User: A tyrosine on a loop of the target, a toxin from unclassified Nitrospirota, lies among several side chains of this 90-residue minibinder.

Target: MRLATKEEIENFLHEFRRYWDGNIVPRRDARNENTLTELGLTIRQRAEEVRQLKYKDYSEGPFVDYGSENEEWWEFGKMVNNQEVYIKIKVYTSDSGARKGKCMSFHFPDEDKPIRYPYKTRRG

Starting binder: NRVDLRKLNARELAELLVRQVDGRIDLKSGERKIIREIGVAAFAKILAVSDKGERRRFVEEAVAEARKKLPPEMGEQFAKQIRLLLKHLN

The two are predicted to dock like this:
């Protein structure tokens, strides 16, 4: 998978902010909710953290969704209250043809899947 | 562009399968391990034959195993994704 350019990342984030309603996909487990509680965030504050993602927060993606050619997901990370948070988001087309943003993950990273930051700390 | 799946070995295909399911469900490490192990075994068998009927049988065996080892939602997502990968592999 090729590394996304700064322009590609920024264009995706712009589109995501345009179409995302601020909600996180309900999960079978409470991992997203536990992270919210441990960080001491309101739902609104969590949404703000996701909307403030910048290109330097980019980790990997886009990844192809083989179930839909027009759906790709992206992985990000950032520090929130001195704790590292894994964020997975995408933009997709609904059954009605409307473009929508979806946040699928906002939780602490797993040890077997550390977050990489290709654009972090390298000042050109 | 999508990766040409015919150039991937069994481990690479299994890692792709893990990634596709994780993109939809947000897996934990233990669940990724289970999916990877089932995927490696299945794709090793699939890559060893050219017959599409045999390949489909190996996929459905993997699906049955995944349904036994994973919660229902994850088993269904495993089934969906491995079937899609087989379609693109053929």
């Amino acid at each position: 998978m090729r590394l996304a350019t700064k322009e590609e990342i920024e264009n995706f984030l712009h589109e995501f902010r345009r179409y995302w309603d601020g909600n996180i996909v309900p999960r079978r487990d409470a991992r997203n909710e536990n992270t919210l509680t441990e960080l001491g965030l309101t739902i609104r504050q969590r949404a703000e953290e996701v909307r403030q993602l910048k290109y330097k927060d980019y980790s990997e993606g886009p990844f192809v969704d083989y179930g839909s050619e027009n759906e790709e997901w992206w992985e990000f990370g950032k520090m929130v209250n001195n704790q590292e948070v894994y964020i997975k988001i995408k933009v997709y087309t609904s059954d009605s043809g409307a473009r929508k943003g979806k946040c699928m993950s906002f939780h602490f990273p797993d040890e077997d899947k550390p977050i990489r930051y290709p654009y972090k700390t390298r000042r050109g | 562009n999508r990766v040409d799946l015919r150039k991937l070995n069994a481990r690479e295909l299994a890692e792709l399968l893990v990634r596709q399911v994780d993109g939809r469900i947000d897996l934990k490490s233990g669940e990724r391990k289970i999916i990877r192990e089932i995927g490696v075994a299945a794709f090793a068998k699939i890559l060893a034959v050219s017959d599409k009927g045999e390949r489909r049988r190996f996929v459905e065996e993997a699906v049955a195993e995944a349904r036994k080892k994973l919660p229902p939602e994850m088993g269904e997502q495993f089934a969906k994704q491995i079937r899609l990968l087989l379609k693109h592999l053929n």

What surrounds it?

Reply: That is target Tyr66, contacted by binder Arg2, Leu5, Leu16, Gln20, Leu85 and His88. Elsewhere, binder Asp22, Asp26 and Arg32 pair with charged target residues. All structures and binding outcomes here come from prediction, and none is measured.

User: What would you expect from changing binder glycine 53 to glutamate?

Reply: Expect roughly unchanged binding. Neither residue makes a lasting target contact from this spot in helix 3. The starting binder remains the parent sequence, the best so far, on which each trial builds.

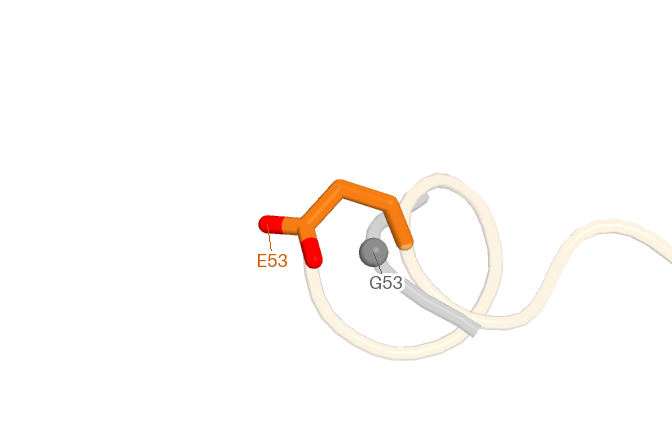
Glycine 53 to glutamate, with old in gray and new in orange; target residues, blue in close-ups, are too distant to appear. Each close-up shows one of several predicted models, with close polar atoms joined by dashes; only those that persist from model to model count as bonds in the text.

User: Is glutamate 73 to tyrosine, with leucine 84 to isoleucine, a favourable change?

Reply: Yes, it is predicted to be favourable, and both helix 4 replacements enter the parent sequence. Binder Tyr73 rests against target Arg28, and Ile84 against target Tyr66 and Gly67, which the old residues only grazed. Binder Gln20 and Arg24 gain hydrogen bonds, while Asp26 loses its bonds to target Arg31. Closer packing may explain the gain, but this trial cannot separate the replacements.

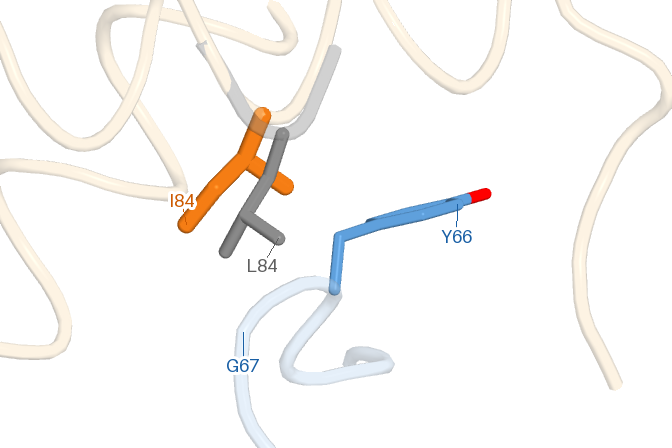
Leucine 84 to isoleucine, beside target Tyr66 and Gly67.

User: Is valine 3 to methionine, with glycine 23 to glutamate, an improvement over the parent sequence?

Reply: No, it is a predicted step backward. Binder position 3 keeps its backbone hydrogen bond to target Tyr66. In helix 1, where glycine only brushed the target, Glu23 meets target Trp73 and Lys90 but approaches the negative Asp65. Repulsion or crowding could be responsible, though the methionine may contribute.

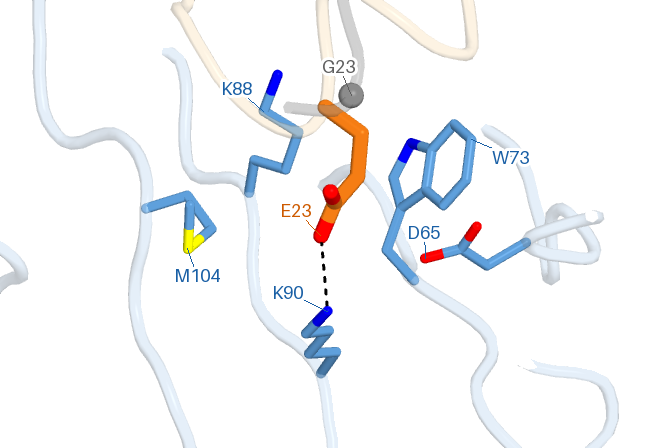
Glycine 23 to glutamate, with target Asp65, Trp73 and Lys90.

User: What's the verdict on lysine 28 to asparagine?

Reply: Neutral: predicted binding is about the same, so the parent sequence stays. The loop lysine lies against target Arg31, whereas asparagine only skims that area. Binder Glu31 gains a salt bridge to target Arg27, which may compensate.

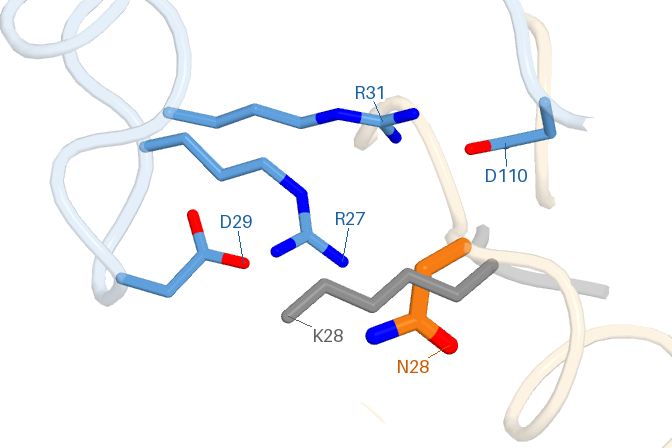
Lysine 28 to asparagine, near target Arg27, Asp29, Arg31 and Asp110.

User: What would you expect from arginine 2 to valine?

Reply: Expect similar binding, so arginine stays. In this binder loop, valine gives up contact with target Val64 but still reaches Tyr66, suggesting that the long, charged side chain is dispensable.

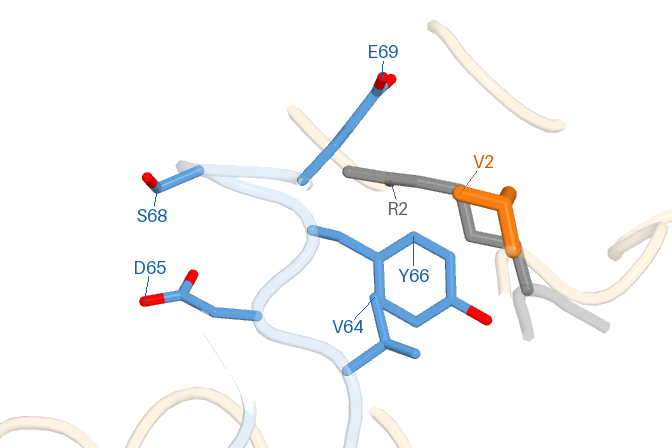
Arginine 2 to valine, near target Val64 and Tyr66.

User: Could you say whether arginine 19 to methionine, with serine 29 to histidine, is favourable?

Reply: The prediction is unfavourable. In binder helix 1, Met19 still touches target Phe63 but loses the salt bridge to Glu60 and contact with Trp73. In helix 2, His29 keeps serine's contact with target Asp112 and adds a hydrogen bond to it. Either replacement could carry the cost.

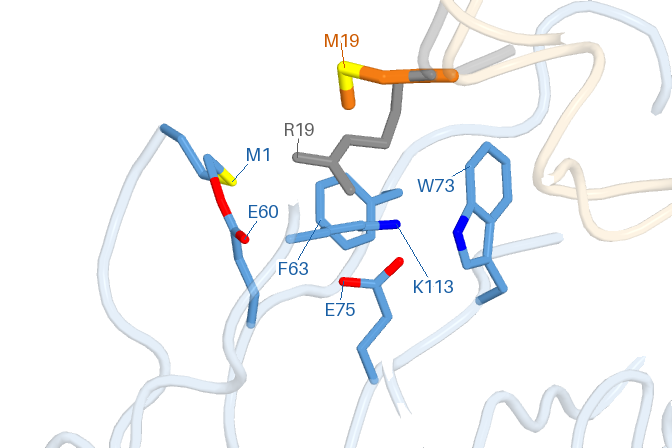
Arginine 19 to methionine, with target Glu60, Phe63 and Trp73.

User: Does aspartate 22 to lysine improve on the parent sequence?

Reply: No, modelled binding weakens. This helix 1 aspartate pairs with target Lys113 while sitting near the negative Glu75. Lysine reverses that arrangement, bridging to Glu75 and facing a like charge in Lys113. The Lys113 pairing may be worth more, although binder Arg24 also loses hydrogen bonds.

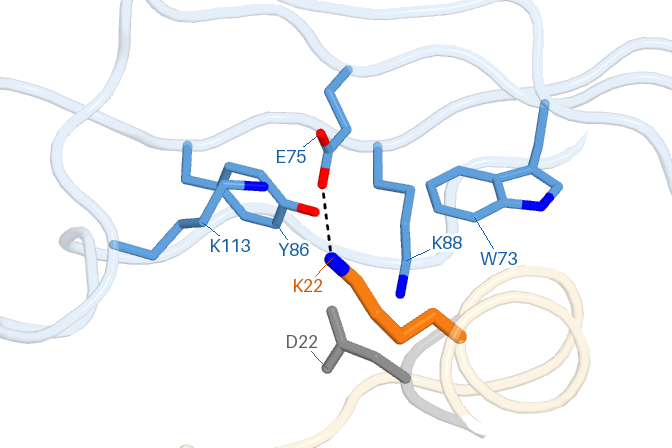
Aspartate 22 to lysine, among target Glu75, Lys88 and Lys113.

User: What's the verdict on methionine 74 to valine?

Reply: Favourable: predicted binding improves, and Val74 joins the parent sequence. Neither residue holds a target contact from this helix 4 position. Binder Asp26 regains a backbone hydrogen bond to target Arg31, but the contacts offer no direct explanation.

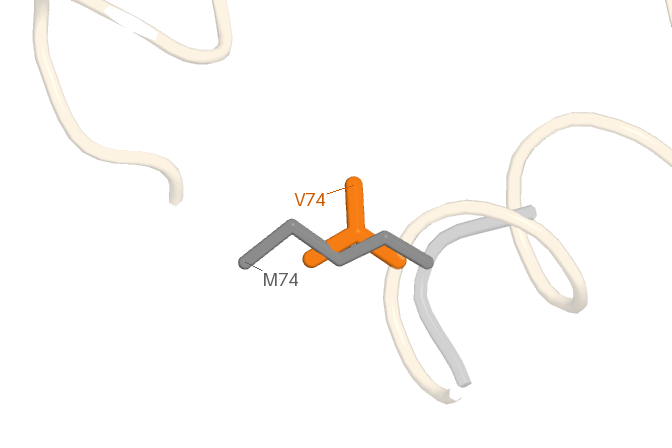
Methionine 74 to valine, with no target residue close enough to show.

User: What should I expect from arginine 24 to histidine?

Reply: Expect stronger binding, probably, so His24 is carried forward. From helix 1, arginine forms a salt bridge with target Asp65 and a hydrogen bond with Ser68. Histidine instead hydrogen-bonds to Asp65, keeping the backbone bond to target Arg27. A compact polar side chain may fit better, with less flexibility to lose on binding.

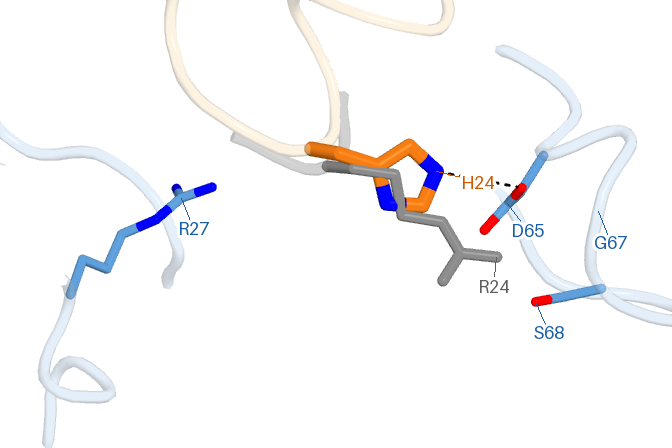
Arginine 24 to histidine, with target Arg27, Asp65 and Ser68.

User: Is glycine 23 to glutamine a favourable change?

Reply: No, predicted binding is far weaker. Glycine lightly touches target Arg27, Trp73, Lys88 and Met104, while glutamine presses against Trp73. Since glutamine is uncharged, lack of room is an explanation that would fit both this trial and the earlier glutamate.

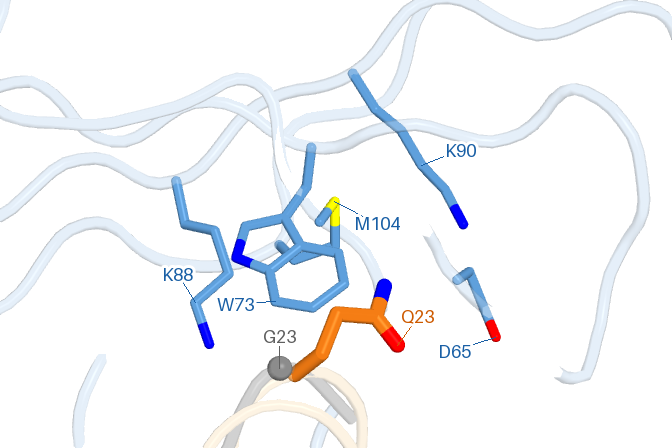
Glycine 23 to glutamine, facing target Trp73, Lys88 and Met104.

User: Is the arginine 19 to isoleucine variant an improvement?

Reply: No, it is computed to be on par, and arginine stays. Isoleucine keeps contact with target Phe63 without the salt bridge to Glu60. That bridge therefore seems optional, and its loss alone is unlikely to explain the trial containing binder Met19.

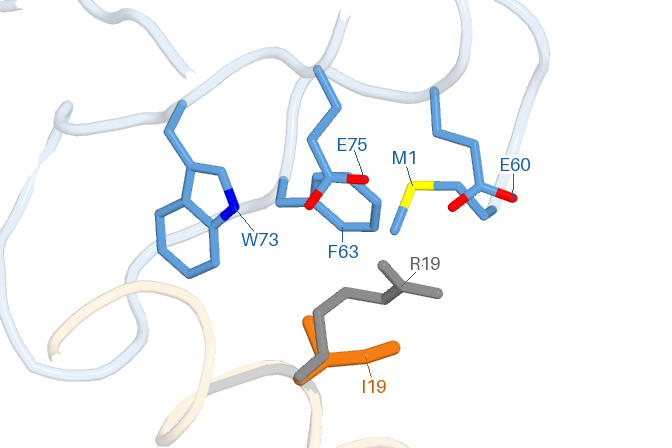
Arginine 19 to isoleucine, beside target Glu60 and Phe63.

User: What's the verdict on leucine 85 to tyrosine?

Reply: Unfavourable, with much weaker predicted binding. Both residues reach target Tyr66 from helix 4, but the larger, more polar ring may disturb the packing there. Binder Arg2 also loses its hydrogen bond to the backbone of target Ser68, and salt bridges shift elsewhere.

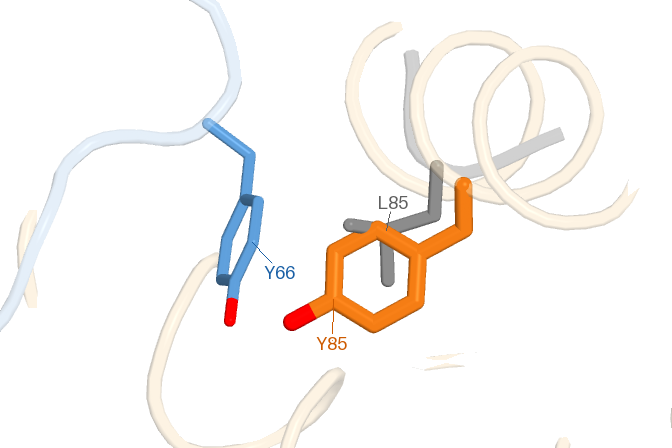
Leucine 85 to tyrosine, against target Tyr66.

User: What would you expect from asparagine 1 to methionine together with arginine 19 to histidine?

Reply: Expect weaker binding, likely. Binder position 1 hardly meets the target either way. His19 keeps contact with target Phe63 and loses the Glu60 bridge, but isoleucine did that without penalty, so the contacts leave this pair's result unexplained.

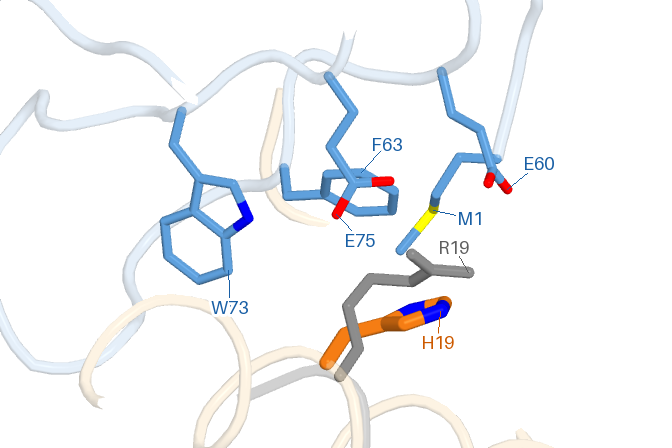
Arginine 19 to histidine, near target Glu60 and Phe63.

User: Could you say whether glutamine 20 to isoleucine is favourable?

Reply: It is strongly unfavourable in the prediction. From helix 1, glutamine lies against target Tyr66 and hydrogen-bonds to the backbone of Val64 and Tyr66. Isoleucine touches target Tyr66 and Trp73, but its side chain cannot make those bonds. It probably covers polar backbone groups without giving them a partner.

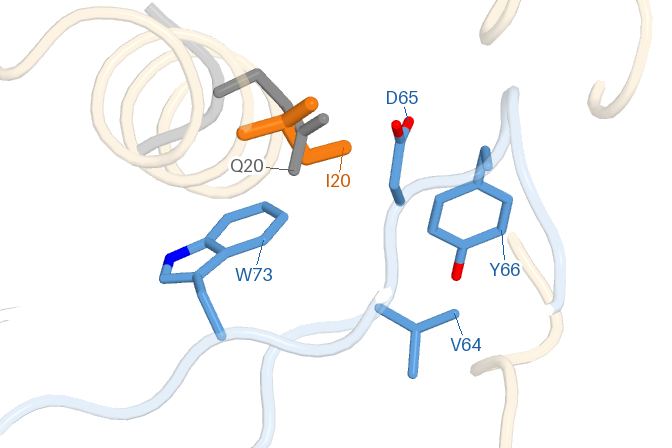
Glutamine 20 to isoleucine, with target Val64, Tyr66 and Trp73.

User: Does asparagine 1 to glutamine, with tyrosine 73 to glutamate, improve on the parent sequence?

Reply: No, predicted binding is on par, and neither is kept. Binder position 1 still only grazes target Val64 and Glu72. Binder Glu73 rests on target Arg28, which Tyr73 scarcely reaches in this parent sequence. The harmless reversal hints that Ile84 mattered more in the earlier pair, though no trial isolates it.

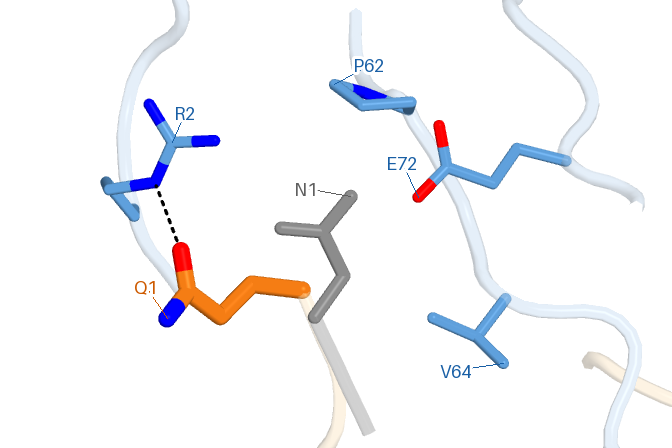
Asparagine 1 to glutamine, near target Val64 and Glu72.

User: What's the verdict on aspartate 22 to glutamate?

Reply: Unfavourable, with weaker modelled binding. Glutamate preserves the salt bridge to target Lys113 and the backbone bond to Lys88, but binder Asp26 loses its backbone bond to target Arg31. Since lysine also fares worse, the short reach of aspartate may matter beyond its charge.

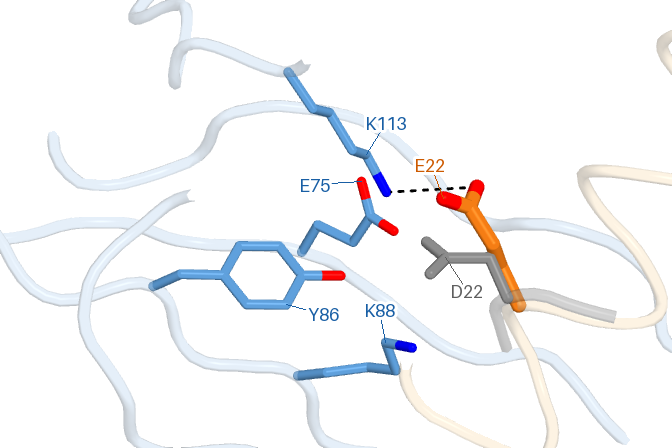
Aspartate 22 to glutamate, among target Glu75, Lys88 and Lys113.

User: What would you expect from lysine 7 to leucine plus leucine 27 to valine?

Reply: Expect little change in binding, so the parent sequence stands. Both sit in binder loops. With either residue, position 7 has no stable target contact and position 27 only brushes target Arg31 and Asp110.

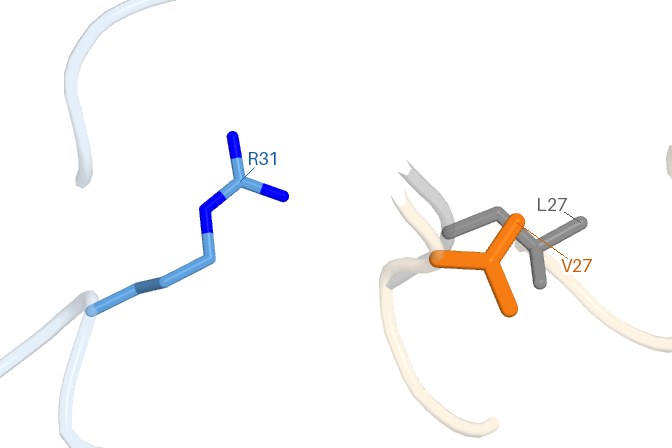
Leucine 27 to valine, near target Arg31.

User: Which design is best overall?

Reply: The best design is: NRVDLRKLNARELAELLVRQVDGHIDLKSGERKIIREIGVAAFAKILAVSDKGERRRFVEEAVAEARKKLPPYVGEQFAKQIRILLKHLN

It carries arginine 24 to histidine, glutamate 73 to tyrosine, methionine 74 to valine and leucine 84 to isoleucine. It is predicted to bind far better than the start, and its interface is modelled with confidence.

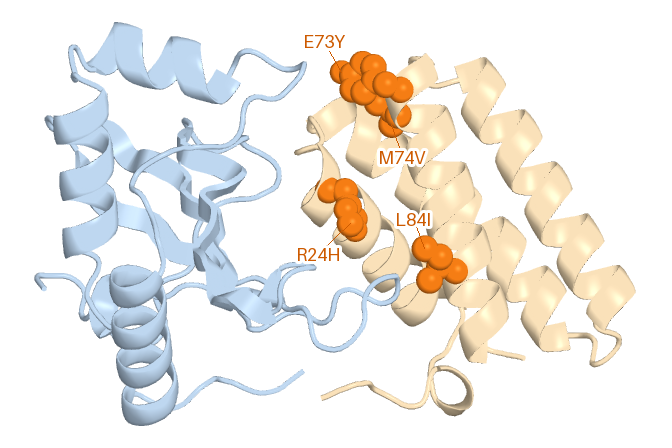
The whole final complex, with the target pale blue, the binder pale orange and side chains that differ from the start as orange spheres.

User: What does this target want from a binder?

Reply: The predictions favour close packing around target Tyr66, including aliphatic side chains at binder positions 5, 16, 84 and 85, with binder Gln20 hydrogen-bonding to that target loop's backbone. Along helix 1, they favour a short, acidic Asp22 facing target Lys113, a glycine at 23, and a compact, polar His24 facing target Asp65.

Binder Asp26 bonds with target Arg27, Lys88, Ser105 and His107, and binder Arg32 pairs with target Asp110 and Asp112, though no trial tests either position. Valine is preferred to methionine at binder position 74 for unclear reasons, while positions 2, 19, 28 and 53 each tolerate at least one replacement.

Above all, the predictions argue against adding bulk at binder position 23, putting tyrosine at 85, or trading the hydrogen bonds of Gln20 for hydrophobic contact. They also disfavour a longer side chain at 22, whichever charge it carries.